# Mutating a minibinder against ACR COG1399

A phenylalanine sits on an acidic loop of our target, ACR COG1399 from the Terrabacteria group, near a helix bearing a pair of leucines. This was the site for a 63-residue minibinder.

Target sequence, possibly a single domain: MKWSIQQLRKLPTPYHFSDTIDFSEWIKSVDDIISIDKVEVTGDISKIDEETFRFVYQFVANMELQCALTLRPVPYVIDLTCDEVYSKVDSDDYFLIEKNTVDLDEMVWTNILLEKPINVTLPNAHEILKSEGVVLDDTEGQDINDEEVLFYSNGIEEDKN

Starting binder: QQIPLSALAEYLKYLFRYLPPEEALQIVIFLMAFASGSERRLAQRFERRYERRQQRRQQRRRQ

Co-folded model of the target and the binder:
Amino acid sequence: MKWSIQQLRKLPTPYHFSDTIDFSEWIKSVDDIISIDKVEVTGDISKIDEETFRFVYQFVANMELQCALTLRPVPYVIDLTCDEVYSKVDSDDYFLIEKNTVDLDEMVWTNILLEKPINVTLPNAHEILKSEGVVLDDTEGQDINDEEVLFYSNGIEEDKN
Amino acid sequence: QQIPLSALAEYLKYLFRYLPPEEALQIVIFLMAFASGSERRLAQRFERRYERRQQRRQQRRRQ
Repeated sequence: MKWSIQQLRKLPTPYHFSDTIDFSEWIKSVDDIISIDKVEVTGDISKIDEETFRFVYQFVANMELQCALTLRPVPYVIDLTCDEVYSKVDSDDYFLIEKNTVDLDEMVWTNILLEKPINVTLPNAHEILKSEGVVLDDTEGQDINDEEVLFYSNGIEEDKN
Repeated sequence: QQIPLSALAEYLKYLFRYLPPEEALQIVIFLMAFASGSERRLAQRFERRYERRQQRRQQRRRQ
């Protein structure tokens, strides 16, 4: 779903929208995303002035990410509410409108890329490997601080604030 | 050759793994000043997400 600035100026505000986005082709450029379900996006557009528009929207992305240790699928859910201001006026406070177009697909995709953790591992990955007869050296390969990885890798741990 | 947007997203996340948060934020702010288009918007979103997490962490300390 895309809007031109001319369309945005004429919308009755607040304008409610909903769309379904299929990112199946988009994830091919991201090595550790195995799959993504269709993403339902709902939101509202408010006109601040003739050059400036506020987008408040919500989506849930149901994904499978590749476990860094076992290569098995890890279910991962992104549930996000976004509040973003788009403007023709170039400012650090706004997202700049380029080519007189605001692209919802790009907005949602960029938020997914940022919410996706760097590396995921199954909580029981070492137990799984041991049960399958894989012997790991405890000095090799993985020097991960679990707290820091979870902090930077999991962007939806604060869904209740 | 352009760097894919996904590679930039991963780079920004790695900055916060390897640098003190203040120094990592200065790099993000620098990217916002020099980048354009989708890359600038991604850096802006990253910065806002980091600030929101810091606000939530301060609230959780009360419990």

Nothing was measured: all structures were computed, and all binding outcomes were inferred from them.

The binder approached with helices 1 and 3. Each mutant was built on the current lead, initially this starting binder, and compared with it.

## 1. R41Y, L42Q, Q44H

In helix 3, Arg41 formed salt bridges with target Glu98 and Glu106, Leu42 rested on target Thr110 and Leu114, and Gln44 hydrogen-bonded to the target backbone at Tyr94. The mutant was predicted to badly underperform the current lead. No reliable pose emerged, perhaps because charge pairing and nonpolar packing were removed together.

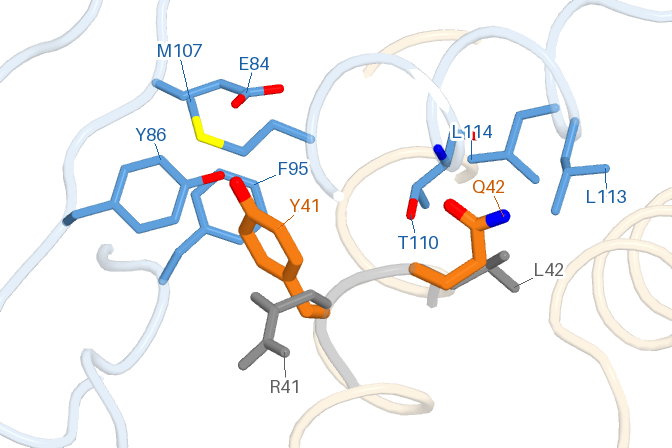
R41Y and L42Q overlaid on the starting pose near target Phe95, Thr110 and Leu114, with old side chains gray, new ones orange and target residues blue. The close-ups each come from a single predicted structure, whose polar contacts are dashed; the text counts only contacts that most of the models share.

## 2. F46Y, R56E

Further along helix 3, Phe46 touched target Leu114, and Arg56 touched target Glu158. These mutations appeared neutral in the prediction and were not kept. Tyr46 preserved the packing, suggesting room for a hydroxyl. Glu56 made no lasting contact, while binder Arg53 gained a salt bridge to target Glu115.

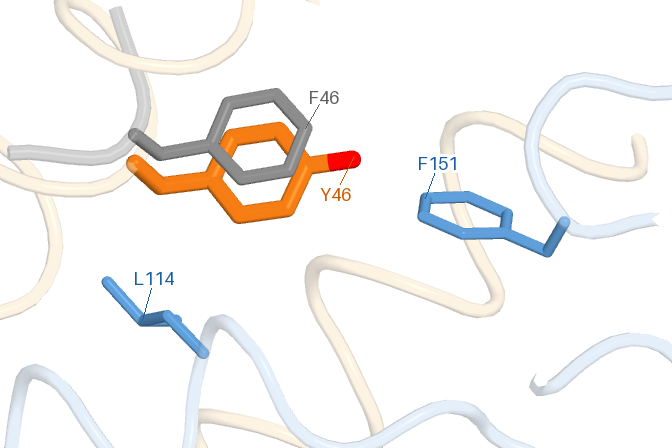
F46Y beside target Leu114 and Phe151.

## 3. Y14G, S38M, R53V

Tyr14 in helix 1 lay on target Ile118, while Ser38 and Arg53 in helix 3 hydrogen-bonded to target Glu106 and the Phe151 backbone, respectively. Once they were replaced, the modelled interaction was severely undermined. Docking became uncertain; glycine may have loosened helix 1, and neither methionine nor valine could reproduce those bonds.

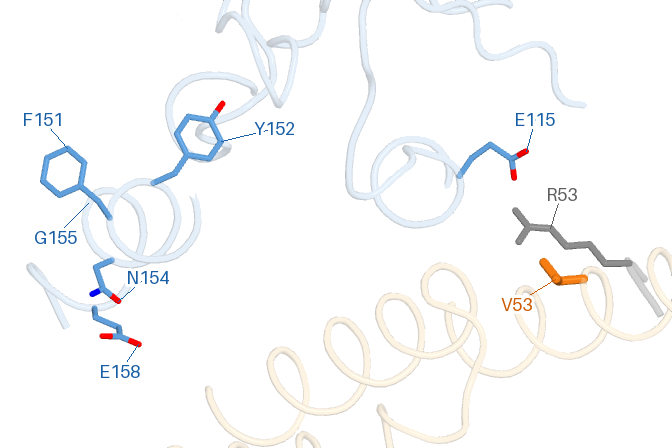
R53V near target Glu115 and Phe151.

## 4. F16V, R40E

Phe16 in helix 1 contacted target Tyr152, and Arg40 in helix 3 paired with target Asp90. Predicted affinity fell sharply, with no credible complex. A charge reversal facing an acidic loop was a plausible cause, although the lost aromatic ring could also have mattered.

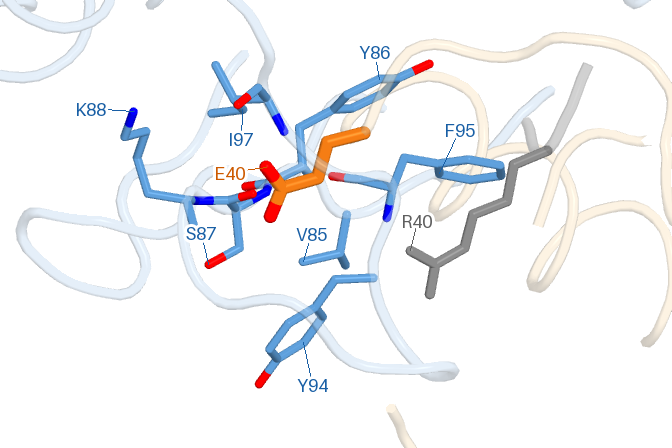
R40E overlaid on the lead's pose near target Tyr94 and Phe95.

## 5. S6A, Y18E

In helix 1, Ser6 touched target Leu113 and hydrogen-bonded to the backbone of target Ser29; Tyr18 had no regular partner. This mutant was predicted to outbind the current lead and replaced it. Ala6 still met Leu113, Glu18 stayed unengaged, and binder Arg41 added contacts with target Tyr86 and the Leu96 backbone. Alanine suits both a helix and a nonpolar neighbour, but its contribution was not isolated.

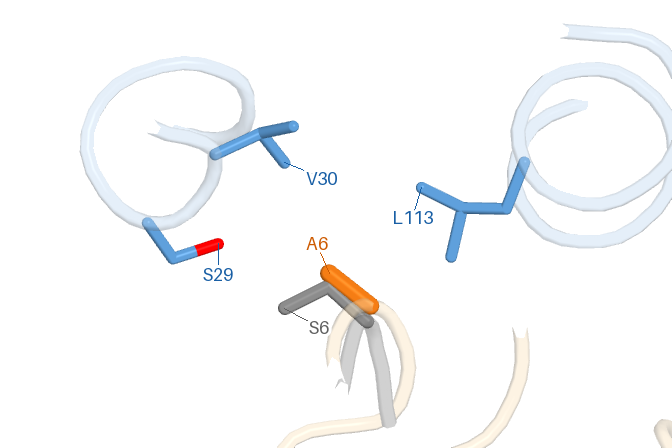
S6A beside target Ser29, Val30 and Leu113.

## 6. R17F, L42E

Arg17 in helix 1 leaned on target Leu150, and Leu42 covered target Thr110 and Leu114. The pair appeared to compromise predicted binding heavily, leaving no trustworthy pose. Burying a carboxylate against leucine would probably be costly.

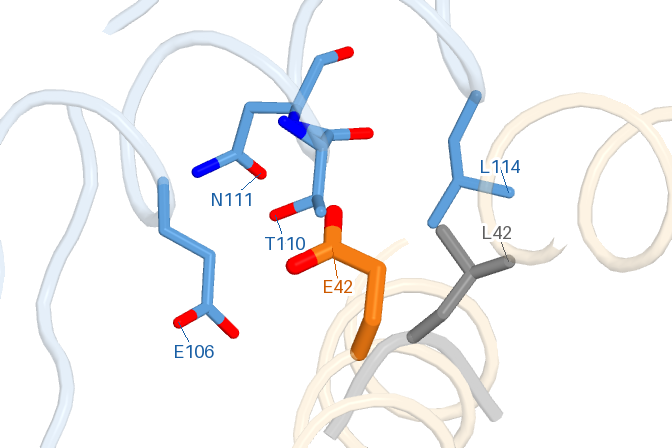
L42E overlaid on the lead's pose near target Thr110 and Leu114.

## 7. L42N, R52L

Leu42 occupied that same patch, whereas Arg52 in helix 3 had no consistent contact. With both changed, the computed interaction was greatly weakened and the binder's placement unresolved. Suspicion fell on Asn42, a polar substitute for a packed hydrocarbon.

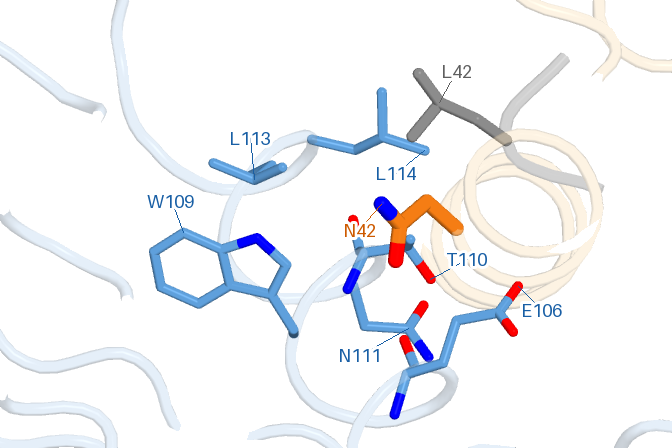
L42N overlaid on the lead's pose near target Thr110, Leu113 and Leu114.

## 8. K13A, L42I

Lys13 in helix 1 hydrogen-bonded to the target backbone at Leu113 and Lys116 and brushed target Ile118; Leu42 sat on target Leu114. Expected affinity dropped steeply, without a dependable pose. Alanine could not supply lysine's bonds, and isoleucine's different branching may have fitted poorly.

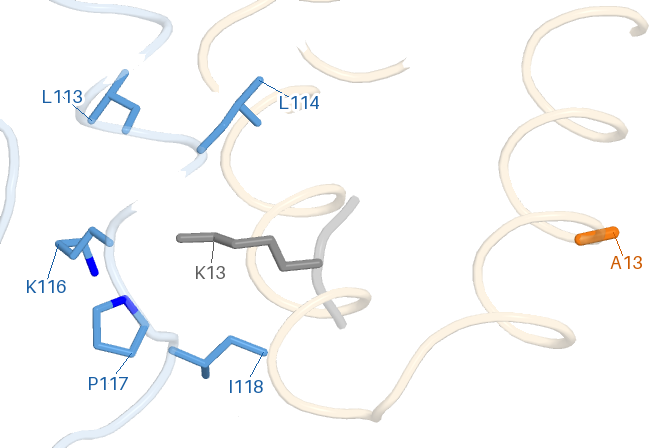
K13A overlaid on the lead's pose near target Leu113, Lys116 and Ile118.

## 9. A6K, R41A

Ala6 touched target Leu113, and Arg41 bridged target Glu98 and Glu106 while lying against target Tyr86 and Phe95. The mutant was predicted to fall far short of the current lead. It never docked convincingly, perhaps through losing those salt bridges or crowding lysine into alanine's place.

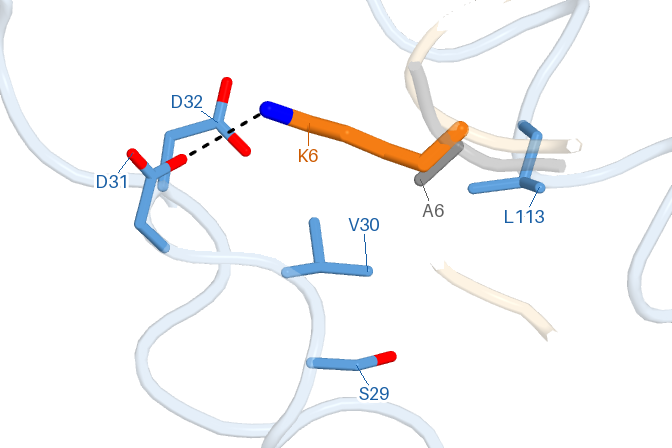
A6K near target Val30, Asp32 and Leu113.

## 10. G37R, L42F

Gly37, in the loop before helix 3, made a backbone hydrogen bond to target Glu98; Leu42 contacted target Thr110 and Leu114. Binding appeared much poorer in the calculation, with no clear pose. Arginine may have strained the turn, or phenylalanine overfilled the patch.

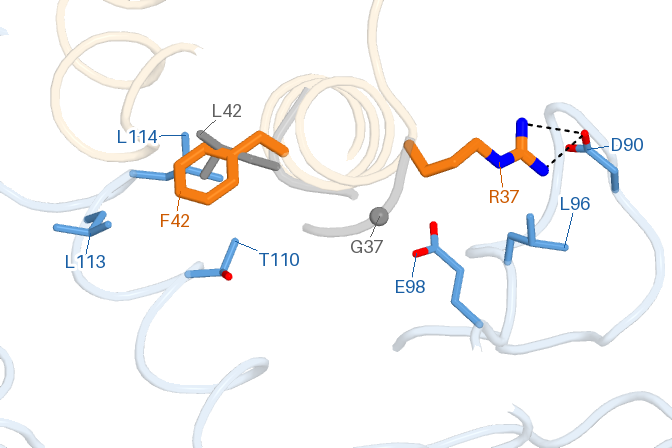
L42F and G37R near target Glu98, Thr110 and Leu114.

## 11. K13M, L42I

Lys13 again offered its amine to the target backbone, and Leu42 its packing against target Leu114. After substitution, the predicted interaction was badly undermined and no pose stood out. Methionine has roughly lysine's reach without its amine, hinting that the hydrogen bonds mattered, but L42I accompanied both this mutation and K13A.

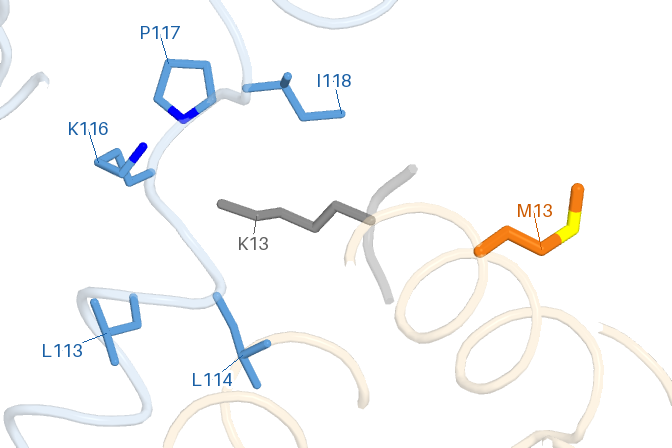
K13M overlaid on the lead's pose near target Leu113 and Lys116.

## 12. S36Y, L42M

Ser36 in the binder's loop only grazed target Glu98, while Leu42 lay against target Thr110 and Leu114. Modelled affinity was much lower, and the pose indeterminate. Either leucine's exact shape mattered beyond its hydrophobicity, or the loop could not accommodate tyrosine.

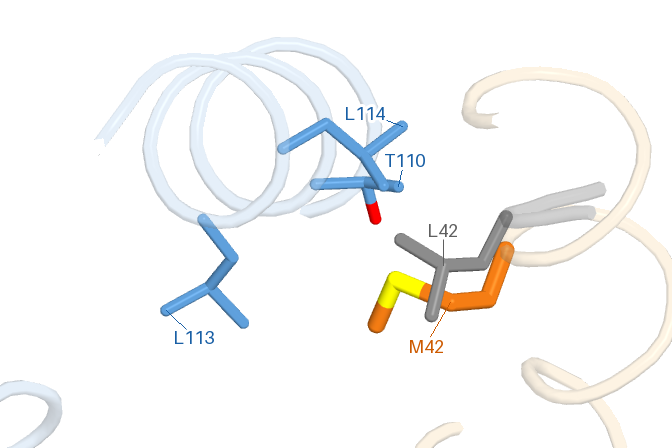
L42M beside target Thr110, Leu113 and Leu114.

## 13. Y14L, R48I

In the current lead, Tyr14 only skimmed target Ile118, and Arg48 in helix 3 lay on target Phe95. The mutant was predicted to bind better and became the lead. Leu14 packed against Ile118 and Ile48 against Phe95, plausibly better hydrophobic matches. Binder Arg52 gained a hydrogen bond to the backbone of target Asp83, although Arg41 lost its contacts with target Tyr86, Phe95 and Leu96.

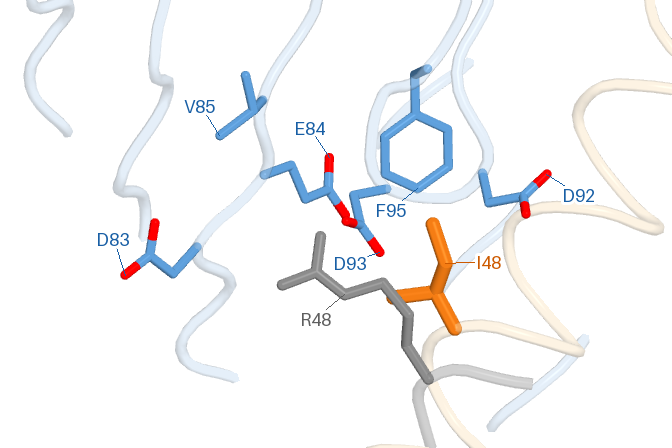
R48I near target Asp93 and Phe95.

## 14. Q2R, E10V, R53P

Gln2, near the binder's N-terminus, was unengaged; Glu10 in helix 1 paired with target Lys116 but lay near target Asp32; Arg53 scarcely reached target Glu115. These mutations appeared to damage predicted binding severely, and no firm pose remained. Proline may have disrupted helix 3, while valine offered no polar replacement for the salt bridge.

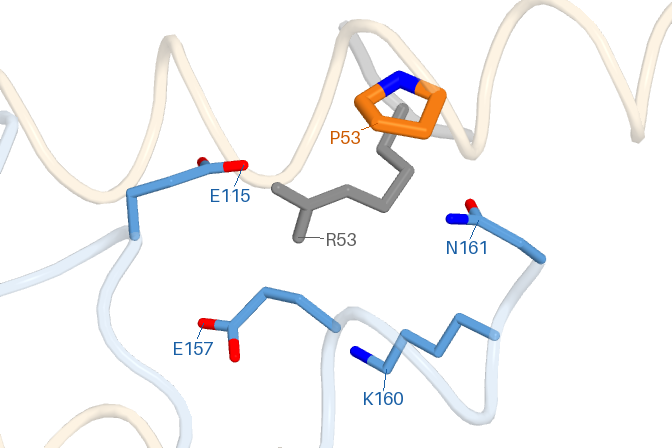
R53P overlaid on the lead's pose near target Glu115 and Glu157.

## 15. R45E, R53Y

Arg45 in helix 3 formed a salt bridge with target Glu84, hydrogen-bonded to target Tyr86 and Thr110, and packed against target Phe95, Asn111 and Leu114. Arg53 lightly touched target Glu115. Once both were mutated, the computed interaction was far weaker. The binder shifted pose, with Glu45 retaining only Leu114 and Tyr53 finding no steady partner. Losing arginine's network, compounded by repulsion from Glu84, was the likeliest explanation.

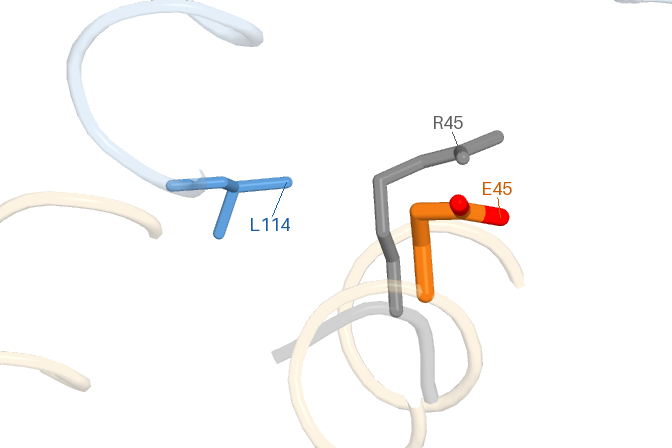
R45E beside target Leu114, with the previous binder overlaid on the new pose.

## 16. K13E, L14P, R41F

Lys13 bonded to the target backbone, Leu14 covered target Ile118, and Arg41 paired with target Glu98 and Glu106. Predicted affinity was drastically lowered, with no convincing placement. Any of these could have been responsible: two positive charges disappeared, and proline entered helix 1.

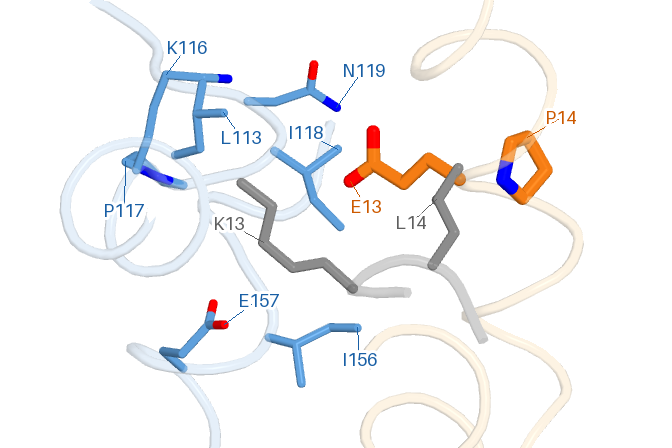
K13E and L14P overlaid on the lead's pose near target Lys116 and Ile118.

## 17. R40N, Q44V, R45L

Arg40 just reached target Asp90 and Leu96, Gln44 bonded to the target backbone at Ser91 and Tyr94, and Arg45 held its network around target Glu84. The mutant was expected to trail the current lead by a wide margin. Its pose was unresolved, probably because valine and leucine could not replace those polar bonds.

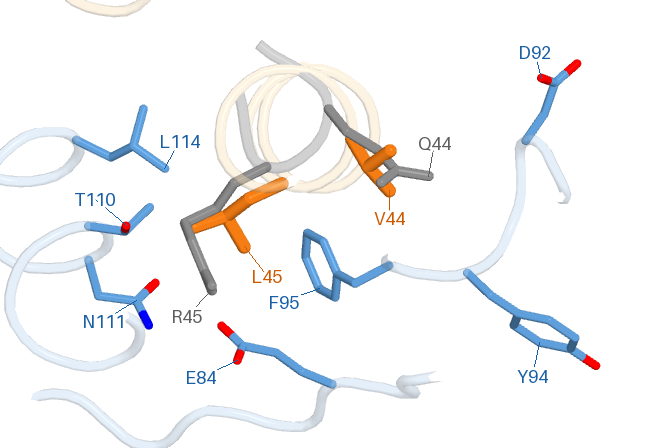
R45L and Q44V near target Glu84, Tyr94, Phe95 and Thr110.

## 18. E10R, L15I, E51R

Glu10 sat between target Lys116 and Asp32, while Leu15 in helix 1 and Glu51 in helix 3 had no stable partners. The mutations appeared to boost predicted binding and were kept. Arg10 packed on target Ile118 and hydrogen-bonded to its backbone and to target Asn119, despite the like charge of Lys116 nearby. Arg51 engaged target Asp92 and formed a salt bridge with target Asp93; Ile15 remained unengaged. The arginines probably supplied the gain, though neither was tested alone.

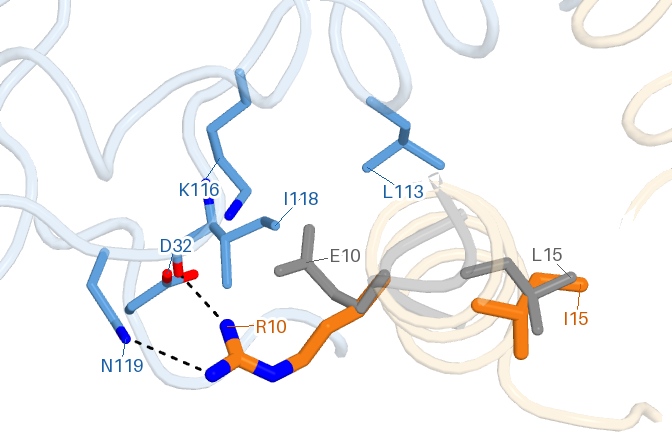
E10R and L15I near target Asp32, Lys116, Ile118 and Asn119.

## What the target wants

The best design was mutant 18, carrying S6A, E10R, Y14L, L15I, Y18E, R48I and E51R. It had a confidently modelled interface and was predicted to bind far better than the start.

Final binder: QQIPLAALARYLKLIFRELPPEEALQIVIFLMAFASGSERRLAQRFEIRYRRRQQRRQQRRRQ

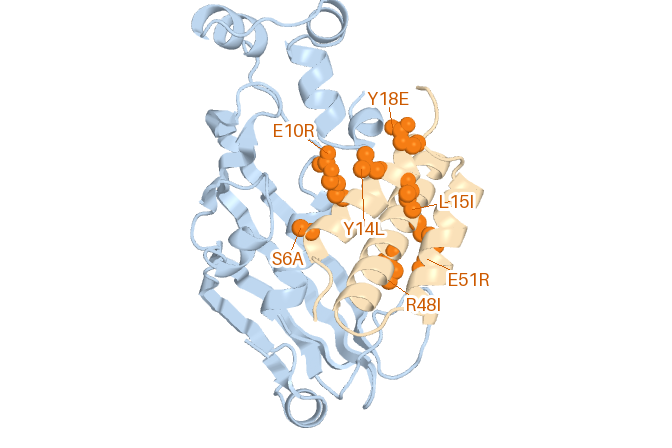
The final complex, with target pale blue, binder pale orange and side chains changed from the start as orange spheres.

Because mutations always came in groups, individual preferences remained inferences. On helix 3, the predictions favored Leu42 and an aromatic at 46 against target Leu114, and Ile48 against target Phe95. Around them they favored arginines facing target acids: Arg41 toward Glu98 and Glu106, Arg45 toward Glu84, Arg49 toward Glu115 and Arg51 toward Asp93. Binder Gln44 supplied hydrogen bonds to the target backbone.

On helix 1, they favored small Ala6 and Ala9 against target Val30 and Leu113, Leu14 against target Ile118, and long hydrogen-bond donors, Arg10 and Lys13, reaching the target backbone.

The predictions argued against replacing binder Leu42, even conservatively, stripping the positive charge from positions 13, 41 or 45, pointing carboxylates at the target's acidic patches, and putting glycine or proline within the binding helices.